# Tuning a nanobody against 7,8-dihydroneopterin aldolase

The target, 7,8-dihydroneopterin aldolase from Verrucomicrobiota: MSDRIHIRGLRLVTRIGVPDEERVLPQSVSVDVSISLSRSFKGFDDRIEHTIDYFQVSQKLREVAARGERRLIETLAEDLAAVVVAFDGVCAVTLEVKKFILADCDHVSVEITRARERG

The starting nanobody (VHH): EVQLVESGGGLVQPGGSLRLSCAASGFTFSDYYMSWVRQAPGKGLEWIGRIATNGRTDYNPSLKSLVTISRDNSKNTLYLQMNSLRAEDTATYYCARLSVSRRSATIIWGQGTTVTVSS

Computed backbone of the complex, before any changes:
């Protein structure tokens, strides 16, 4: 089992949607991120350089979401997951993107898990 | 006929506050997400925020501390409260209704109300 860091309810502003007119305005999505570490917390010795900087992760995710346009939340999820697994010390990420568009439900969402390919 | 009419704009000094209104007619206002968007002279559209049917709000992160969106469904009115105004907040402010179906979207825009922030 690996130790995990969670970022929950991260609000990102992005231009997303299949219809062209949906992308005219940005919209807010919510992302839950679970980051699986390659090292146990036990070995960190209370040193910031041994852990994943969740401020940097969240800021990078905001930057990625803000750039360009996407049609599918699946595509956004892939782009965000790729960013997270590129951080040193991450072995895998589970990430859920929630979109608030249907009147009769709280959200629709996609969830993916991606591992660092070379281990 | 669906109409959105903004009001409350005008001249305000830096540091001041202003409340804009958007009167909605021709549709069941309580069934729709509503948005505020602004356009500074010579610039593109900047999304301010959105309010859901249940009152949940989402904001452009760069504006979150300065604005509050609310709605009064009994009066078919959308509001934008703005505080600590600066010269860069000079813009035409629009309310908008986005409707999305499986493969289409429609945005209904108001006429806009102009806010000028100047000494």
């Amino acid at each position: 089992m690996s130790d995990r860091i969670h970022i929950r309810g991260l609000r990102l502003v992005t231009r997303i949607g299949v219809p062209d007119e949906e992308r005219v305005l940005p919209q807010s999505v919510s992302v839950d991120v679970s980051i699986s570490l390659s090292r146990s917390f036990k070995g960190f010795d209370d040193r910031i350089e041994h852990t994943i900087d969740y401020f940097q992760v969240s800021q990078k995710l905001r930057e990625v979401a803000a750039r360009g346009e996407r049609r599918l939340i699946e595509t956004l999820a892939e782009d965000l997951a790729a960013v997270v697994v590129a951080f040193d010390g991450v072995c895998a990420v589970t990430l859920e993107v929630k979109k608030f568009i249907l009147a009769d439900c709280d959200h629709v969402s996609v969830e993916i898990t991606r591992a660092r390919e070379r281990g | 006929e669906v109409q959105l009419v903004e009001s409350g704009g005008g001249l305000v000094q830096p540091g001041g506050s202003l409340r804009l209104s958007c009167a909605a007619s021709g549709f069941t206002f309580s069934d729709y997400y509503m948005s505020w968007v602004r356009q500074a002279p010579g610039k593109g559209l900047e999304w301010i925020g959105r309010i859901a049917t249940n009152g949940r709000t989402d904001y452009n992160p760069s504006l979150k501390s300065l604005v509050t969106i609310s709605r009064d469904n009994s009066k078919n009115t959308l509001y934008l409260q703005m505080n600590s105004l600066r010269a860069e907040d000079t813009a035409t402010y629009y309310c908008a209704r986005l409707s999305v179906s499986r493969r289409s979207a429609t945005i209904i825009w108001g006429q806009g109300t102009t806010v000028t922030v100047s000494s």

The nanobody's CDR2 lies against target Arg11, Ser28 and Phe100, and its framework covers target Val13, Leu25 and Pro26. CDR3 meets target Ile101 and the stretch from Pro19 to Leu25, including the helical Glu21 and Glu22. Numbering is sequential along each chain, not by an antibody scheme.

All structures and outcomes here are computed predictions, not measurements. Each mutant is compared with its parent, the best design so far.

## 1. Ala52Leu + Thr53Pro

Neither CDR2 residue starts with a steady target contact. The mutant outperforms the starting design in silico and becomes the parent. Leu52 rests against target Phe100, Pro53 makes no lasting contact, and binder Thr57 gains a backbone hydrogen bond to target Arg11. Leucine may help by covering the aromatic ring, or proline by stiffening the loop; their effects cannot be separated.

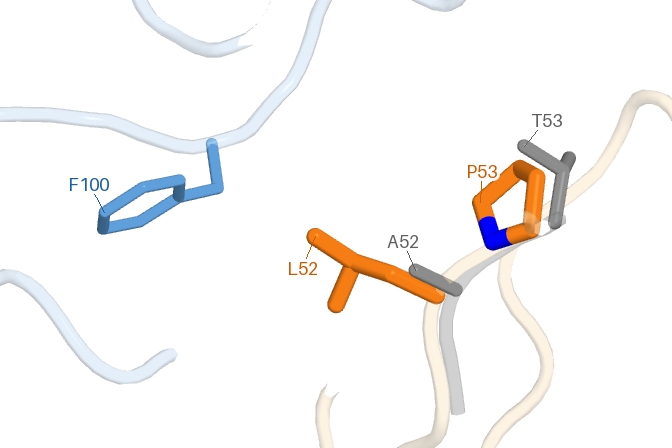
Ala52Leu + Thr53Pro near target Phe100, with old side chains gray, new ones orange and target residues blue. In every panel, a dashed line is a polar contact in that particular model; some don't hold up in repeat predictions, and the text doesn't count them.

## 2. Thr57Ile

Thr57 in CDR2 bonds to target Arg11 through its backbone. Isoleucine outperforms it in silico and is carried forward. The same bond remains and nothing is added, so the contacts do not explain the gain.

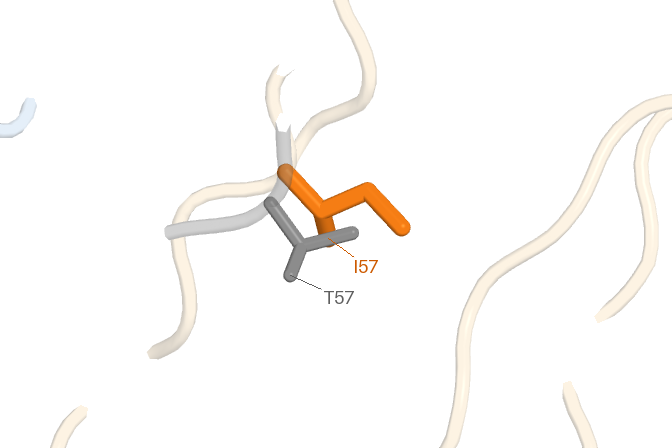
Thr57Ile, with no target residue near enough to draw.

## 3. Leu98Lys

In this parent, Leu98 in CDR3 only grazes target Glu21. The mutant underperforms in silico and is dropped. Lys98 lies against target Glu22 and hydrogen-bonds to its backbone, but forms no salt bridge. Partly burying the charge may cost more than that bond returns.

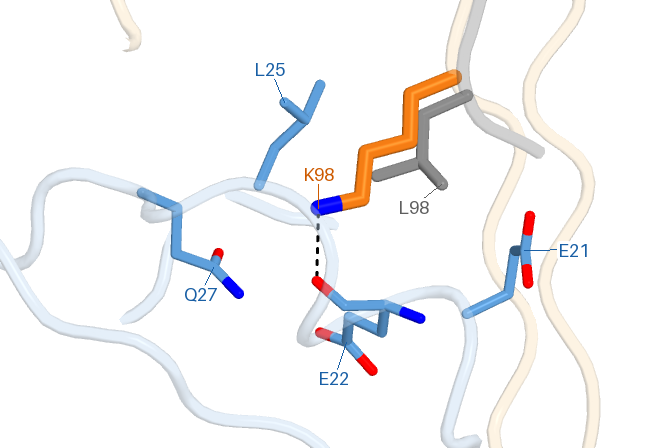
Leu98Lys with target Glu21, Glu22, Leu25 and Gln27.

## 4. Arg50Gln

Arg50 in CDR2 hydrogen-bonds to the backbone of target Ser28 and Phe100. In silico, glutamine underperforms, so arginine stays. Gln50 merely brushes target Pro26, Gln27 and Ser28, probably lacking the reach for the old bonds. Binder Asp58 gains a bond to target Ser28, while binder Tyr33 loses one to target Leu102.

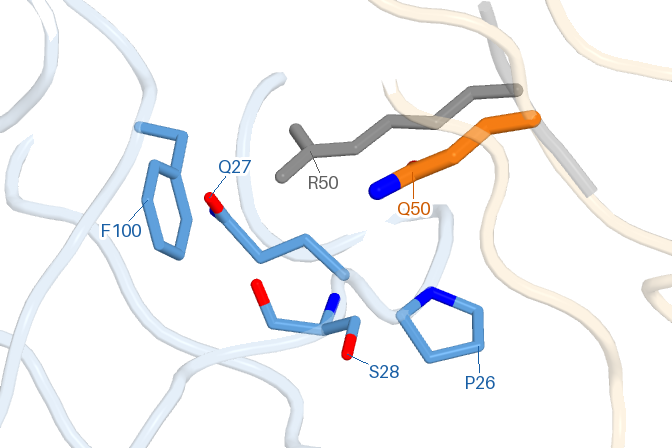
Arg50Gln with target Pro26, Gln27, Ser28 and Phe100.

## 5. Ile107Leu

Ile107 in CDR3 sits against target Val24. The mutant ties with the parent in silico and is not kept. Leucine preserves that contact and adds a backbone hydrogen bond to target Glu21, without evident benefit.

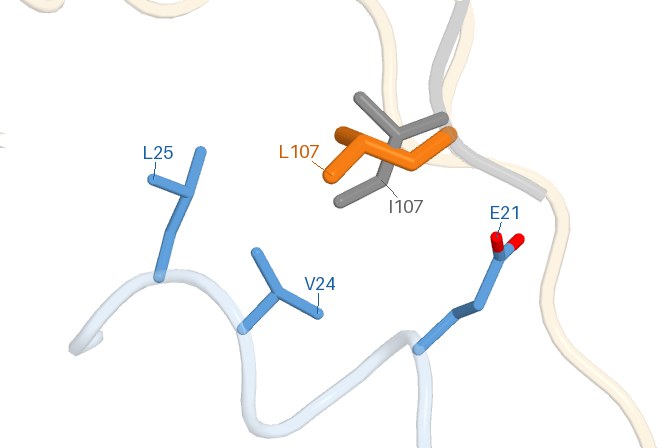
Ile107Leu beside target Glu21, Val24 and Leu25.

## 6. Arg56His

Arg56 in CDR2 leans on target Phe100, close to the like charge of target Arg11. The substitution underperforms in silico and is discarded. His56 still touches Phe100, and the charge pairing is gone. Binder Asn54 gains a bond to the backbone of target Cys105, while binder Tyr33 loses its bond to target Leu102. Arginine's long, flat-tipped side chain may cover the ring well enough to outweigh any repulsion.

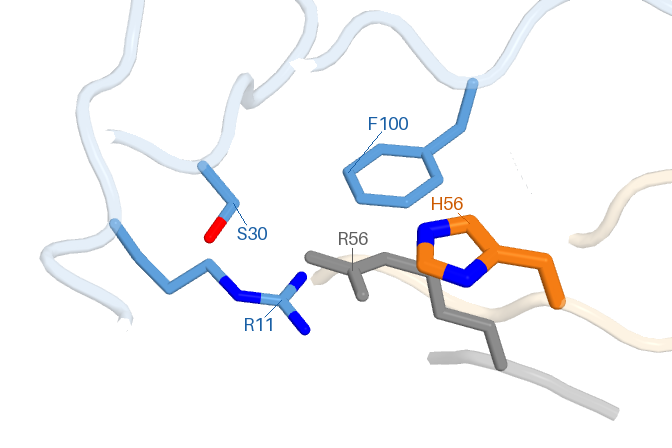
Arg56His with target Arg11, Ser30 and Phe100.

## 7. Tyr33Ile

Tyr33 in CDR1 contacts target Phe100 and Ile101 and hydrogen-bonds to their backbones and that of Leu102. This mutant outperforms the parent in silico and replaces it. Ile33 keeps only the contact with target Ile101. A compact hydrophobic side chain may suit that neighbor better, and tyrosine's bonds may have offered little over bonds to water.

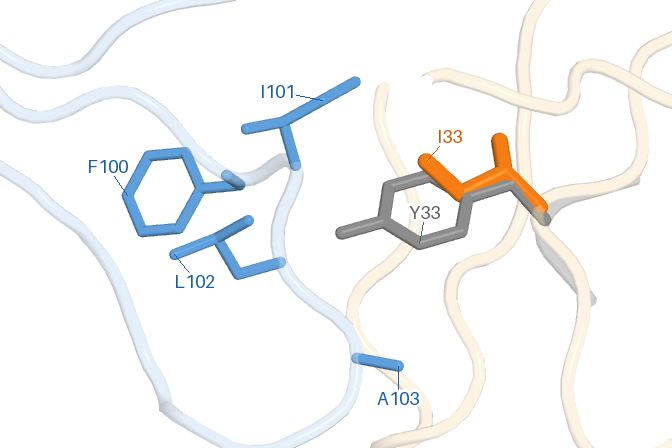
Tyr33Ile with target Phe100, Ile101, Leu102 and Ala103.

## 8. Asn54His + Arg56Tyr

In CDR2, Asn54 hydrogen-bonds to target Asp106, and Arg56 lies on target Phe100 near Arg11. The pair comes out level in silico, so the parent stands. His54 bonds to the backbone of target Cys105, and Tyr56 keeps the Phe100 contact.

Elsewhere, binder Pro53 reaches target Ala103 and binder Asp58 bonds to target Ser28. Binder Trp47, Arg50 and Ile57 lose their links to target Val13, Ser28 and Arg11, respectively. Gains and losses may simply cancel.

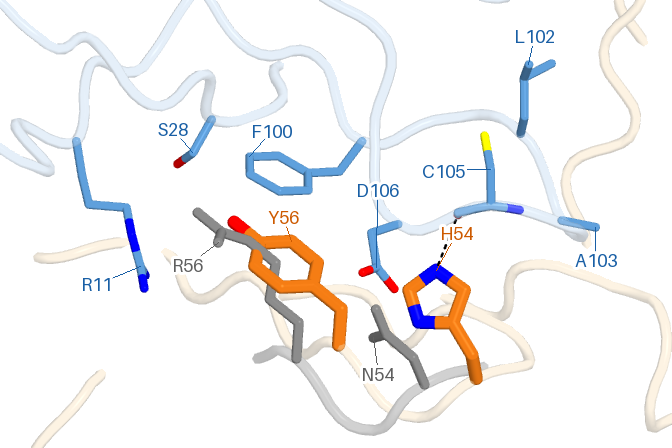
Asn54His + Arg56Tyr among target residues including Arg11, Phe100, Cys105 and Asp106.

## 9. Ile107Leu

With Ile33 in the parent, binder Ile107 touches target Glu21, Val24 and Leu25. Leucine again makes no real difference in silico and is left out. It covers Val24 and Leu25 and bonds to Glu21 through its own backbone, suggesting that either isomer suits this patch.

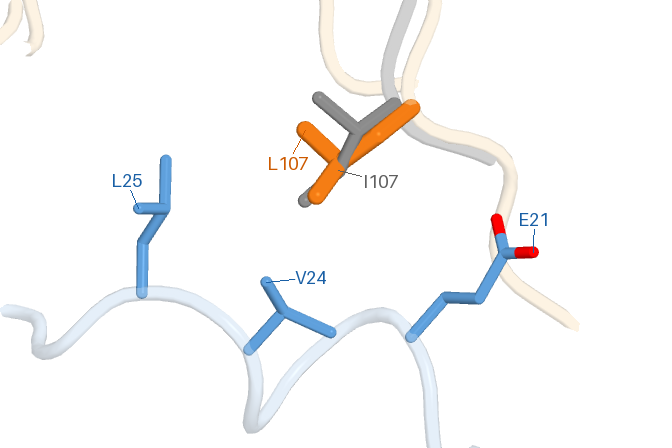
Ile107Leu with target Glu21, Val24 and Leu25.

## 10. Arg103Trp + Ile107Lys

In CDR3, Arg103 skims target Pro19, while Ile107 rests on target Glu21, Val24 and Leu25. The mutant underperforms by a wide margin in silico and is dropped. Trp103 also just skims Pro19, but Lys107 loses Val24 and hardly reaches Glu21 or Leu25. Binder Arg50 gains a bond to target Gln27. Lost hydrophobic packing at 107 is the likelier cause, though this pair alone cannot establish it.

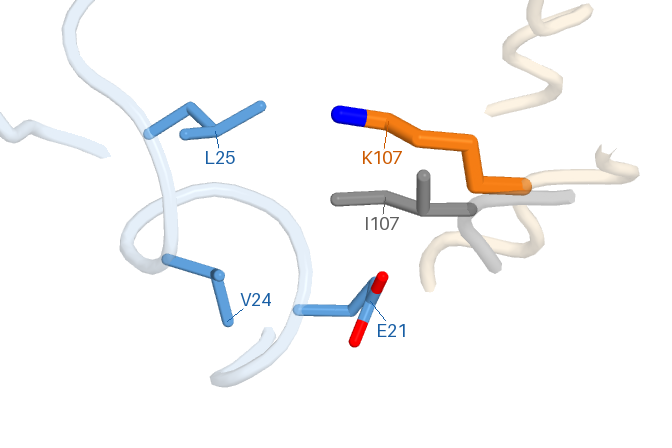
The Ile107Lys substitution with target Glu21, Val24 and Leu25.

## 11. Leu52Val

Leu52 in CDR2 sits against target Phe100. Valine roughly matches it in silico, and leucine stays. Val52 still reaches the ring, so a smaller hydrophobic residue seems sufficient. New contacts from binder Arg50, Pro53 and Asn54 to target Gln27, Ala103 and Asp106, respectively, bring no net gain.

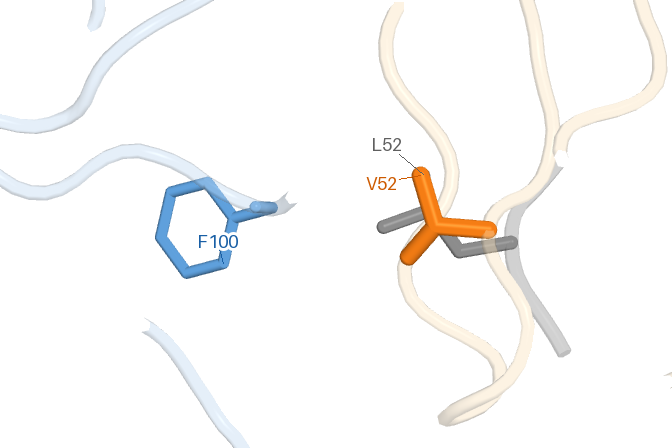
Leu52Val beside target Phe100.

## 12. Ile107Arg

Binder Ile107 contacts target Glu21, Val24 and Leu25. The result in silico is a draw, leaving the parent unchanged. Arg107 gives up Val24 but lies along Glu21 and Leu25, forming a salt bridge with Glu21 and a hydrogen bond to its backbone. Binder Arg50 also bonds to target Gln27. Positive charge thus appears tolerable here when new interactions offset lost packing.

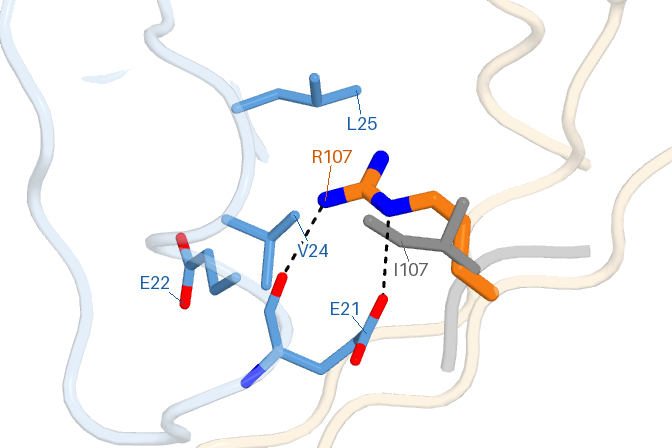
Ile107Arg with target Glu21, Glu22, Val24 and Leu25.

## 13. Ala105Met

Ala105 in CDR3 nestles against target Pro19, Glu21 and Glu22. Methionine heavily underperforms in silico and is rejected. It touches target Glu22 and Ile101, leaving Pro19 and Glu21, and binder Val100 loses contact with Glu22. The larger side chain probably pushes the loop out of a snug fit.

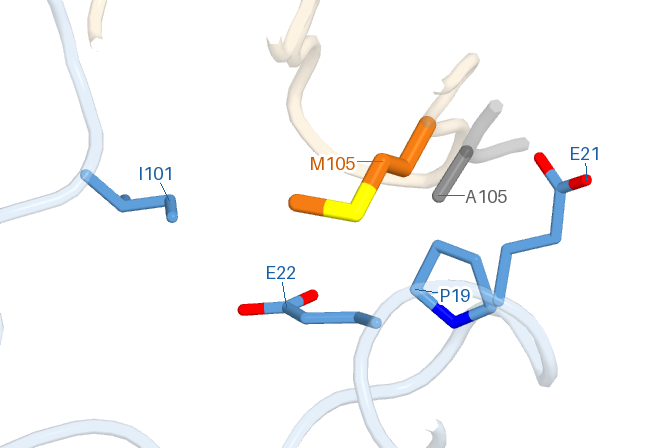
Ala105Met with target Pro19, Glu21, Glu22 and Ile101.

## 14. Leu52Met + Arg56Gly

Both CDR2 residues lie on target Phe100, with Arg56 also near target Arg11. In silico the pair underperforms severely and is not kept. Met52 holds the ring contact, but Gly56 has no steady partner. Binder Ile57 loses its bond to Arg11, while binder Trp47 picks up target Leu25. Glycine is the natural suspect, since it removes packing and can loosen a loop, but the pair does not isolate it.

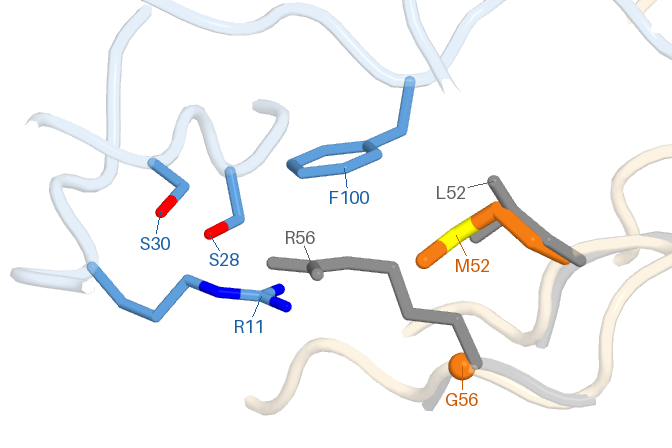
Leu52Met + Arg56Gly with target Arg11, Ser28, Ser30 and Phe100.

## 15. Arg56Gln

Binder Arg56 covers target Phe100 beside target Arg11. The glutamine mutant underperforms in silico, so arginine remains. Gln56 still meets Phe100, but binder Ile57 loses its backbone bond to Arg11. Like histidine, this shorter side chain may cover the ring less effectively.

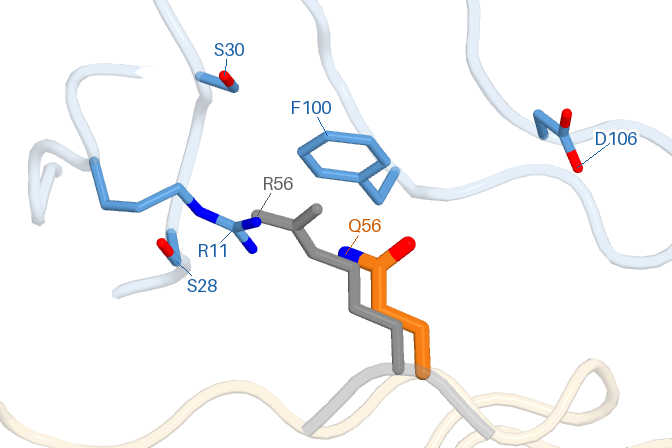
Arg56Gln with target Arg11, Ser28, Ser30, Phe100 and Asp106.

## 16. Ser35Phe

Ser35 in CDR1 makes only glancing contact with target Leu25. The mutant is on a par with the parent in silico and is set aside. Phe35 settles against Leu25, while binder Ile57 loses its bond to target Arg11, possibly an even trade.

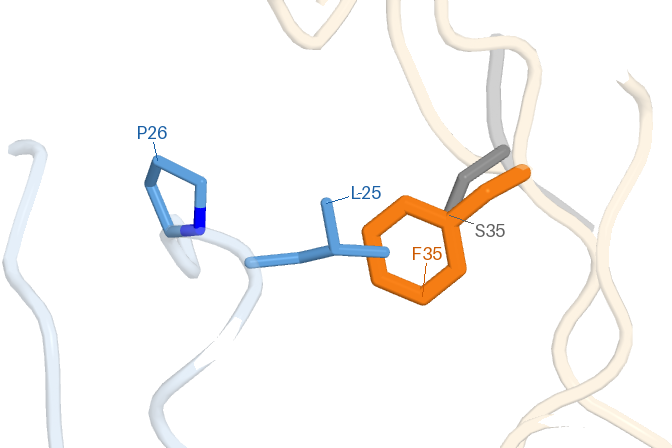
Ser35Phe beside target Leu25 and Pro26.

## 17. Arg103Trp + Ile107Leu

Binder Arg103 brushes target Pro19, and binder Ile107 contacts target Glu21, Val24 and Leu25. Little changes in silico, and the parent is retained. Trp103 has no stable contact, while Leu107 behaves as in mutant 9. Tryptophan therefore looks harmless, which points to lysine as the problem in mutant 10.

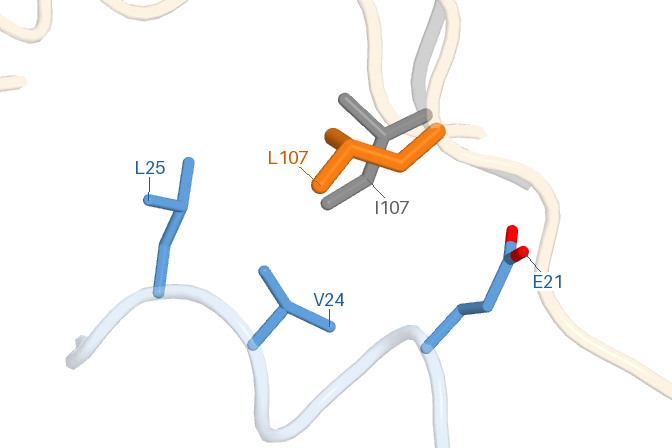
The Ile107Leu substitution with target Glu21, Val24 and Leu25.

## 18. Arg56Gly

Binder Arg56, on target Phe100 and near target Arg11, now becomes glycine with binder Leu52 intact. The mutant greatly underperforms in silico and is dropped. Gly56 makes no steady contact, and binder Ile57 again loses its bond to Arg11. Removing this side chain appears sufficient to explain mutant 14.

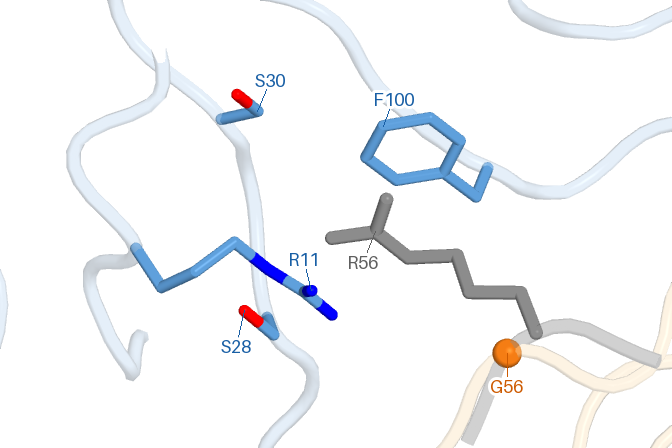
Arg56Gly with target Arg11, Ser28, Ser30 and Phe100.

## The resulting design

Mutant 7, carrying Tyr33Ile + Ala52Leu + Thr53Pro + Thr57Ile, is the best overall. It far outperforms the starting design in silico, and its interface is predicted with moderate confidence.

Its sequence: EVQLVESGGGLVQPGGSLRLSCAASGFTFSDYIMSWVRQAPGKGLEWIGRILPNGRIDYNPSLKSLVTISRDNSKNTLYLQMNSLRAEDTATYYCARLSVSRRSATIIWGQGTTVTVSS

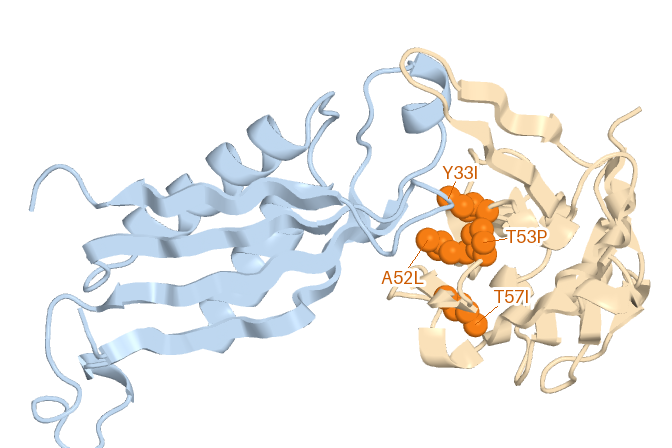
The final complex, with the target pale blue, the binder pale orange and side chains that differ from the start as orange spheres.

## What this target wants from a binder

The predictions favor covering target Phe100 and Ile101, using leucine or valine at binder position 52, isoleucine over tyrosine at 33, and arginine at 56 despite the nearby like charge. In CDR2 they also favor Arg50, which reaches the target backbone, and Ile57, for reasons the contacts leave open. Pro53 is never tested alone.

In CDR3 they favor a small residue at 105 and isoleucine or leucine at 107, with arginine an acceptable alternative. Binder Val37, Trp47, Pro61 and Trp109 cover the target's Val13, Leu25 and Pro26 patch, binder Asp58 pairs with target Arg11, and binder Val100 touches target Glu22 and Ile101, though none of these is varied.

The changes to avoid, by prediction, are glycine at binder position 56, methionine at 105 and probably lysine at 107, followed by histidine or glutamine at 56, glutamine at 50 and lysine at 98. An extra modelled hydrogen bond is not by itself a reason to keep a substitution.